# Shaping a minibinder for a phage tail assembly protein

How does a protein grip a surface that offers few polar handles? This site, on a phage tail assembly protein from Burkholderiales, is mostly helical and rich in methionine, isoleucine, valine and glycine, with only scattered charges. Burying such a surface means matching its shape without stranding polar groups away from water.

The target sequence: MEPITHTLKHPVELKNKDGDVIETITELQLKRFKGADIRAIGNAKSKGEGEMMAVMISRSAGIPPSTFDQLDGEDVTEVGVLVAGFIGGALQIGVT

The starting design, an 89-residue minibinder: SSSERRREIREIFNKLAEALKNKSIDEIEEIVREMKENPKTPVSTIFLAMLILFALMAKASPKKRKSLKKLLNELFDLFIEKLEKLENQ

Predicted starting complex, target first:
Amino acid sequence: MEPITHTLKHPVELKNKDGDVIETITELQLKRFKGADIRAIGNAKSKGEGEMMAVMISRSAGIPPSTFDQLDGEDVTEVGVLVAGFIGGALQIGVT
Amino acid sequence: SSSERRREIREIFNKLAEALKNKSIDEIEEIVREMKENPKTPVSTIFLAMLILFALMAKASPKKRKSLKKLLNELFDLFIEKLEKLENQ
Repeated sequence: MEPITHTLKHPVELKNKDGDVIETITELQLKRFKGADIRAIGNAKSKGEGEMMAVMISRSAGIPPSTFDQLDGEDVTEVGVLVAGFIGGALQIGVT
Repeated sequence: SSSERRREIREIFNKLAEALKNKSIDEIEEIVREMKENPKTPVSTIFLAMLILFALMAKASPKKRKSLKKLLNELFDLFIEKLEKLENQ
């Protein structure tokens, strides 16, 4: 399955410890979950609902949690809706 | 197409959000129960409900937030169960 590209409304600047911008993330490539992702999501339950959502989105987008923490709320919501489209094949009329 | 898929998911999200945003905890609990009792409930619908409950928690009073957290955990358990069935198929 080809990943879906989501263009961030609020790009994320990654900085080194001196405060220099070393990369600007302008888009995310969202991928379907593999078994390892499902295991990681299941393990996040004991850490709270915030961690559950962070892990689900971070795994699909292939980003570390520290990058997820910097995403604007508008982008988190939009990515969440797109991730829902990958989960269970909803747009493919099925949970199979 | 990618655009059509996005539109469909957003429509489902908007309908669920409208259905849940002004509901009492008891009404939301009934909706969650219906999702659990219907084995054909799409996994994507369960995830969208989780996303909506998570958003509602951010704006809720401490008492309502605790109740929403409980329901979110129930949806999460159902979500993981359904994902594991898909992986095994």

All structures and binding outcomes here are computed, and none has been tested by experiment. Each variant makes one or two swaps in the baseline, the best design up to that point. Swaps always refer to the binder, and target residues are marked as such.

## 1. F47Q and F79S

Relative to the baseline, F47Q with F79S makes a poorer predicted binder. Both phenylalanines cover target M56 and I87, and F47 also reaches target M53, G80, V83 and A84. The variant has no reliable pose. Smaller, polar side chains probably leave this greasy patch poorly covered.

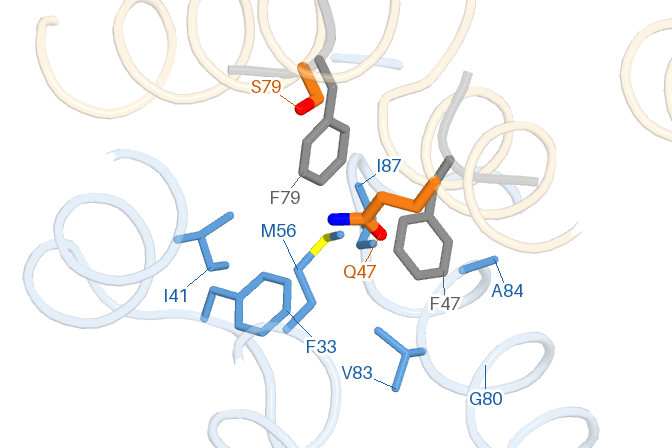
F47Q and F79S overlaid on the earlier pose near target M56 and I87, with old side chains gray, new ones orange and target residues blue. Dashes in these pictures mark polar contacts in a single prediction; only those that persist from model to model count as bonds in the text.

## 2. L48W

Predicted binding worsens with L48W. Leucine rests against target A84, while the tryptophan variant cannot be placed with confidence. The indole may be too bulky for so close an approach to the target helix.

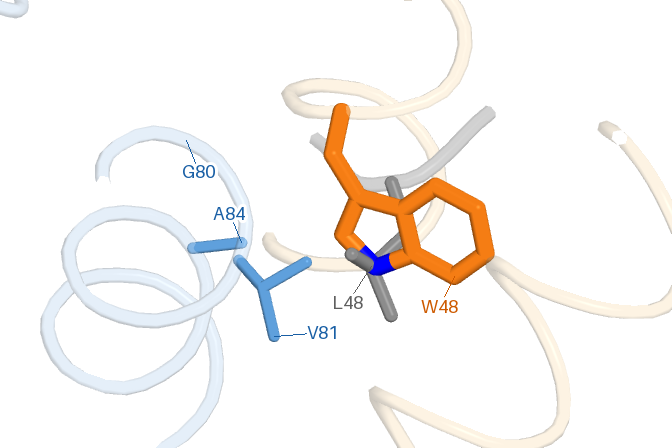
L48W beside target G80, V81 and A84.

## 3. R6Q and K69R

Against the baseline, R6Q with K69R likely wins on binding. R6 touches target L82 and hydrogen-bonds to the backbone of target T5. Q6 bonds to the backbone of target L82 instead, and packs against that residue and target I4. R69, like the lysine, lies against target E49, and binder I9 gains target A84. Helix 1 may sit more snugly, though either swap could be responsible. Both join the baseline.

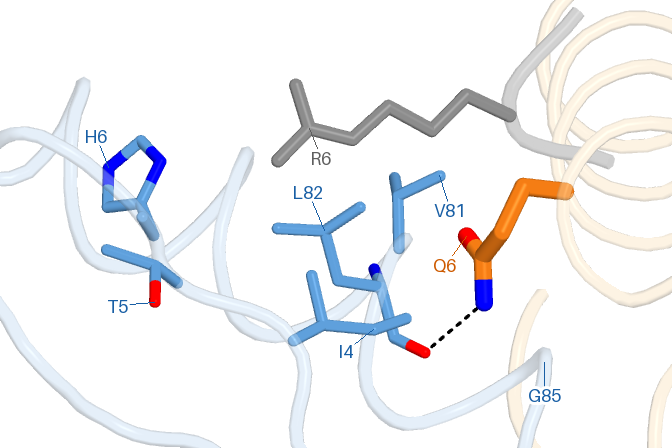
R6Q near target I4, T5 and L82.

## 4. F13L and V43I

F13L with V43I gives a much worse binder in the prediction. In the baseline, F13 meets target T77 and V81, and V43 meets target I87. No trustworthy pose emerges, so we cannot tell which of these conservative-looking swaps does the harm.

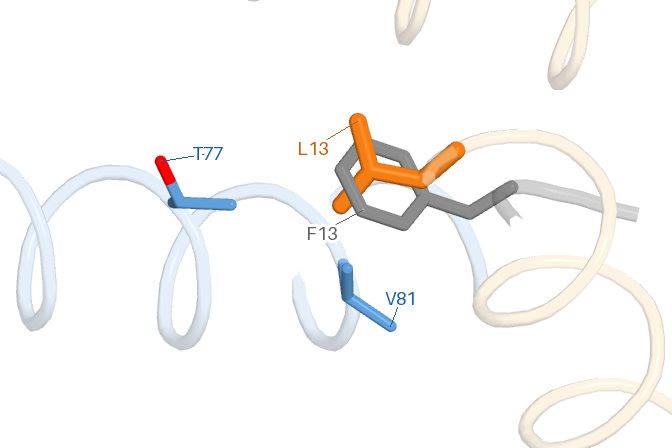
F13L beside target T77 and V81.

## 5. V43F and F47Y

In the model, V43F with F47Y appears to compromise binding severely. Position 43 leaves target I87 for target L91. Y47 keeps most of the phenylalanine's partners, loses target V83 and hydrogen-bonds to the backbone of target G80. That bond may not repay the cost of burying a hydroxyl, but the effects of the two swaps are entangled.

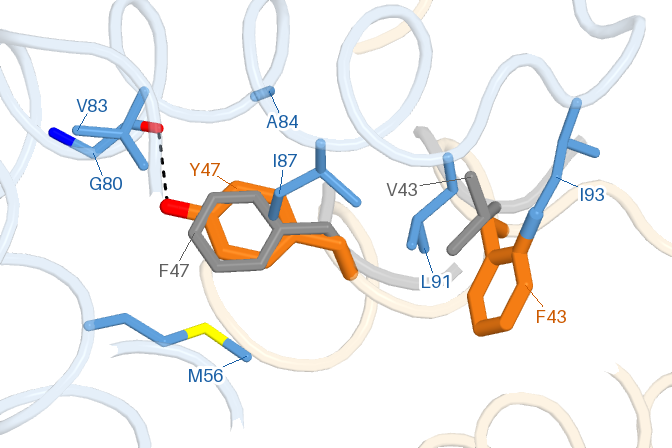
V43F and F47Y near target G80, V83, I87 and L91.

## 6. R5Q and F54L

With R5Q and F54L in place, the target is predicted to be engaged far less well. R5 hydrogen-bonds to the backbone of target G85 and I87, whereas Q5 only grazes target G85. L54 keeps target M53 and adds target E49, while binder L51 loses target V81. The missing hydrogen bonds are a plausible cause.

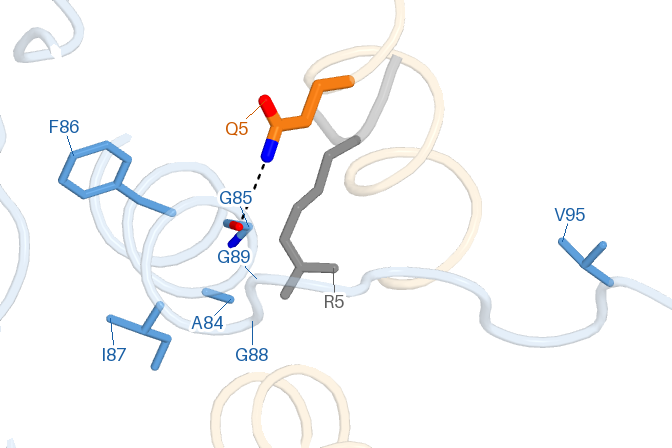
R5Q near target G85 and I87.

## 7. I9Y and F76L

I9Y and F76L together make a far poorer predicted binder than the baseline. I9 fits against target V81, A84 and G85, and F76 against target M52. The variant finds no convincing pose. Tyrosine could crowd the first site, or leucine underfill the second.

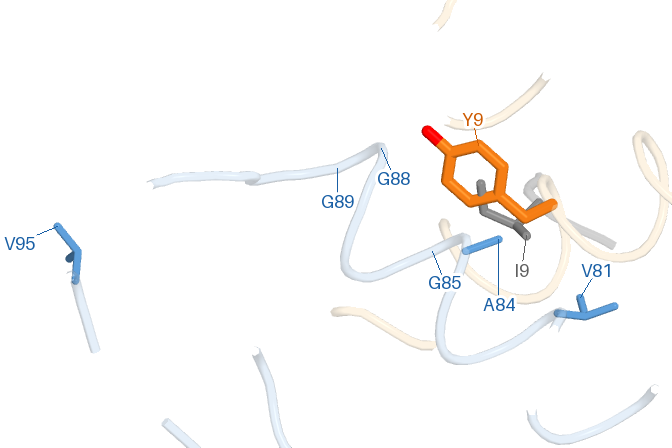
I9Y near target V81, A84 and G85.

## 8. P42E and V43P

Computed binding improves with P42E and V43P. Neither proline nor glutamate makes a lasting target contact at loop position 42 here. P43 keeps the valine's contact with target I87, which binder S44 now touches too. Proline often suits the start of a helix, so moving it may settle the beginning of helix 3. Both swaps are carried forward.

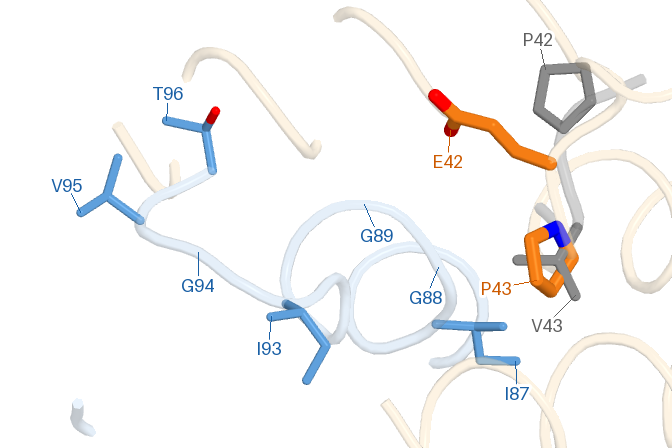
P42E and V43P near target I87 and G88.

## 9. L51H and E87S

L51H with E87S likely loses to the baseline on binding, and by a wide margin. L51 packs against target M53, G80 and V81. Histidine gives up the last of these and hydrogen-bonds to the backbone of target V76 and T77. S87 loses the glutamate's faint touch on target G35, and binder R5 loses its bond to target I87. The new polar contacts apparently do not offset the losses.

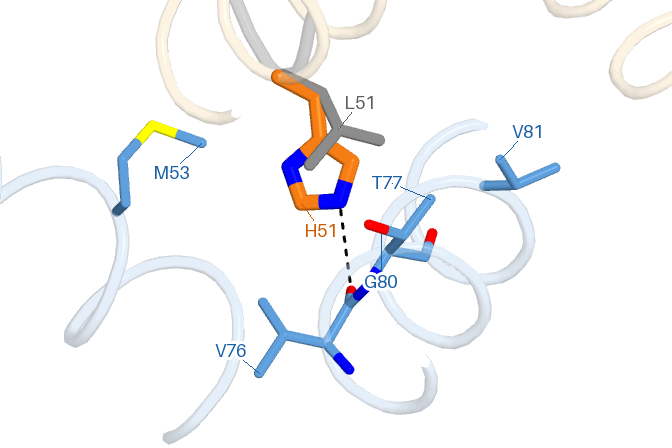
L51H among target M53, V76, T77, G80 and V81.

## 10. F47Y

F47Y alone yields a much worse predicted binder. Phenylalanine sits among target M53, M56, G80, V83, A84 and I87, and with tyrosine there is no dependable pose. One added hydroxyl is enough, suggesting a pocket too tight or too nonpolar for it. This could also account for variant 5.

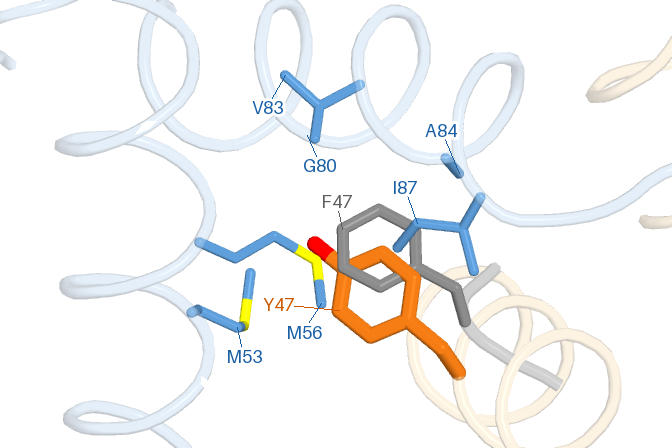
F47Y among target M53, M56, G80, V83, A84 and I87.

## 11. L72F

L72F appears to boost modelled binding. Leucine reaches only target E49, while phenylalanine adds target M52 and M53, and binder F76 gains target M56. Flexible methionine side chains pack well around aromatic rings, which probably explains the gain. F72 enters the baseline.

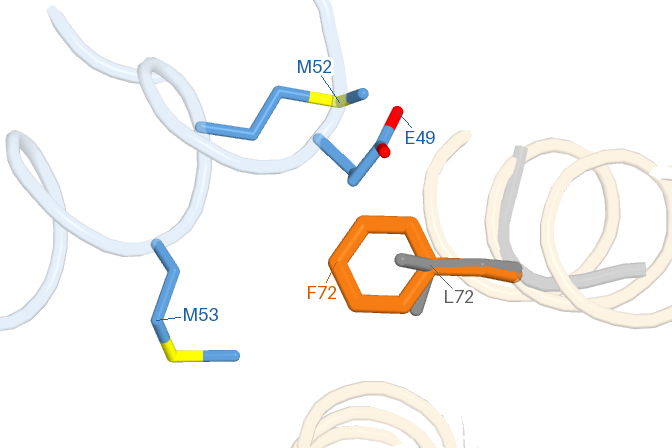
L72F beside target E49, M52 and M53.

## 12. R5T and S44I

With R5T and S44I, the target is expected to be held far more weakly than by the baseline. R5 bonds to the backbone of target G85 and I87, and S44 touches target I87. The variant's pose is uncertain. Threonine is probably too short to replace arginine's bonds, and isoleucine may crowd its site.

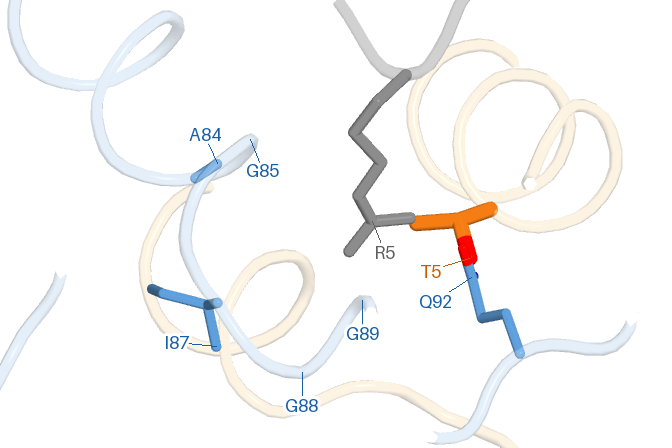
R5T overlaid on the earlier pose near target G85 and I87.

## 13. E42R and F79H

Compared with the baseline, E42R with F79H makes a much poorer predicted binder. In the current baseline, E42 touches target Q92, and F79 covers target M56 and I87. No clear pose results. As in variant 1, a more polar residue at 79 may suit these partners badly, though the charge reversal at 42 could also matter.

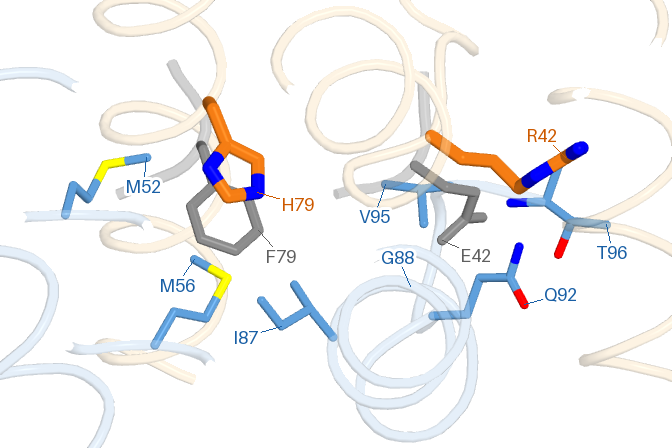
E42R and F79H near target M56, I87 and Q92.

## 14. L51E and Q89R

Predicted binding falls sharply with L51E and Q89R. Glutamate keeps target M53 and G80 but loses target T77 and V81. Position 89 has no persistent target contact before or after. Binder R10 also loses target V81, and binder S44 loses target I87. Burying a carboxylate at 51 is the likeliest cost.

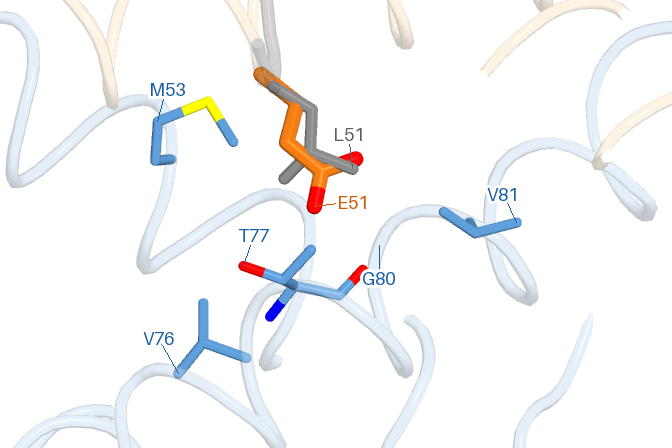
L51E among target M53, T77, G80 and V81.

## 15. L51T and F72H

Against the baseline, L51T with F72H likely ties on binding. T51 retains only target T77 and G80. H72 loses target E49 and M52, but still touches target M53 and hydrogen-bonds to its backbone. Contacts shift elsewhere too: binder F54 trades target E49 for target E51 and F68, and binder R5 loses its bond to target G85. Gains and losses may cancel, and the baseline stays.

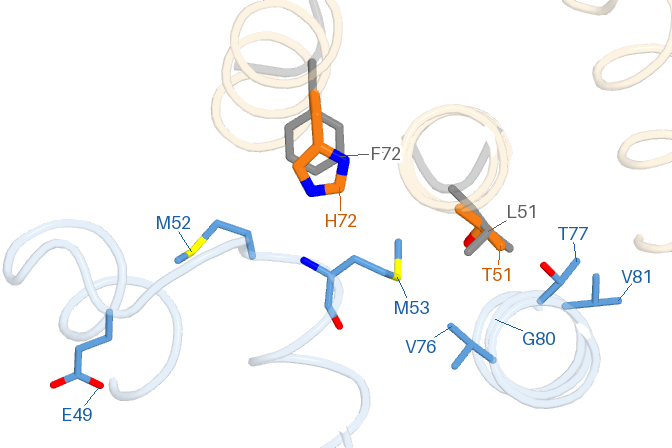
L51T and F72H near target M53, T77 and G80.

## 16. F13S and L83R

F13S with L83R comes out as a far worse predicted binder. F13 covers target V81, and L83 covers target I38. The variant has no well-defined pose, perhaps because two hydrophobic contacts give way to a small hydroxyl and a charge.

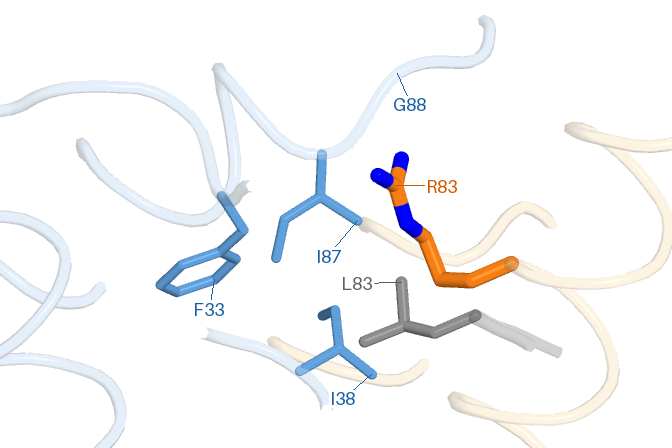
L83R near target F33, I38 and I87.

## 17. R5W

R5W appears to weaken binding in the model. Tryptophan spreads over target I4, L82, G85, F86 and L91, but lacks arginine's bonds to the target backbone. Binder Q6 loses its bond to target L82, and binder R10 and S44 each lose a packing contact. Wider coverage seems a poor trade for those interactions.

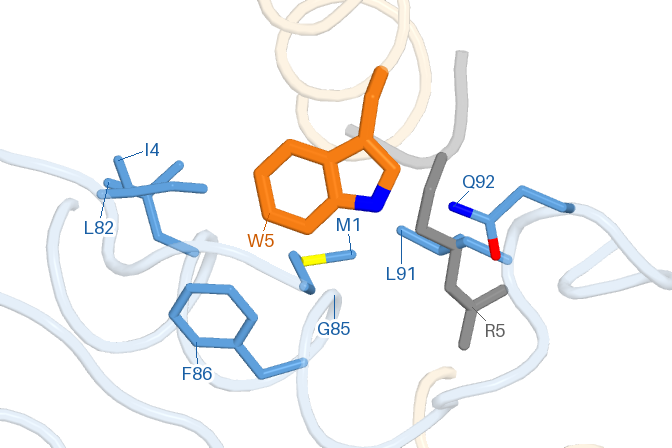
R5W near target I4, L82, G85, F86 and L91.

## 18. I9V and L48A

With I9V and L48A in place, predicted engagement of the target is far worse. V9 keeps target A84 and G85 but loses target V81, while A48 loses the leucine's hold on target V81 and A84. Binder R5 and Q6 also lose bonds to the target backbone. The shorter side chains probably leave a gap.

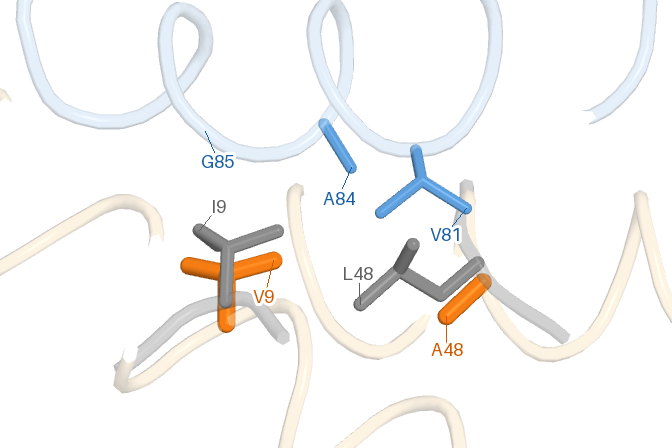
I9V and L48A near target V81, A84 and G85.

## What this target wants from a binder

The best design is variant 11, which carries R6Q, K69R, P42E, V43P and L72F. It is predicted to bind far better than the starting design, with a confidently modelled interface.

Its sequence: SSSERQREIREIFNKLAEALKNKSIDEIEEIVREMKENPKTEPSTIFLAMLILFALMAKASPKKRKSLRKLFNELFDLFIEKLEKLENQ

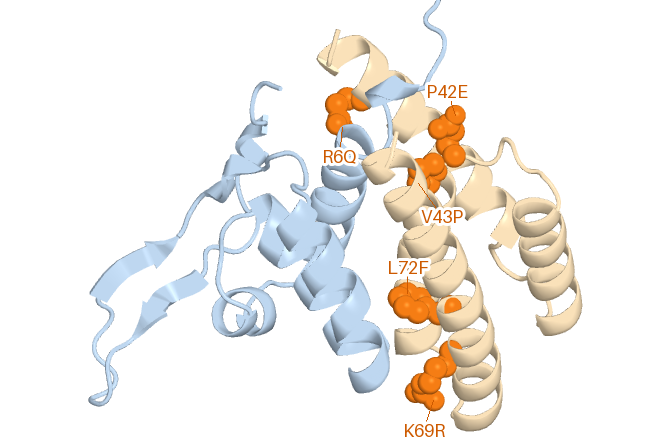
The whole final complex, with the target pale blue, the binder pale orange and side chains that differ from the start as orange spheres.

The predictions favor a closely fitted hydrophobic center. Binder F47 lies against target M56, G80, V83, A84 and I87, and leucine at 48 is preferred to tryptophan. Phenylalanine at 72 improves on leucine beside target M52 and M53. Binder I9, F13, L51, F76, F79 and L83 extend this surface, although they are tested only in paired swaps.

Around the center, the predictions favor arginine at 5, which reaches the target backbone, along with the pairs Q6 with R69 and E42 with P43. The final model also has salt bridges from binder R10, R69 and D77 to target E78, E49 and K45, respectively.

The changes to avoid are a hydroxyl at 47, tryptophan at 5 or 48, and probably a charge at 51 or joint shortening of 9 and 48. Polar residues are not ruled out, since T51 with H72 roughly matches the baseline, but an extra hydrogen bond or a wider footprint does not by itself improve predicted binding.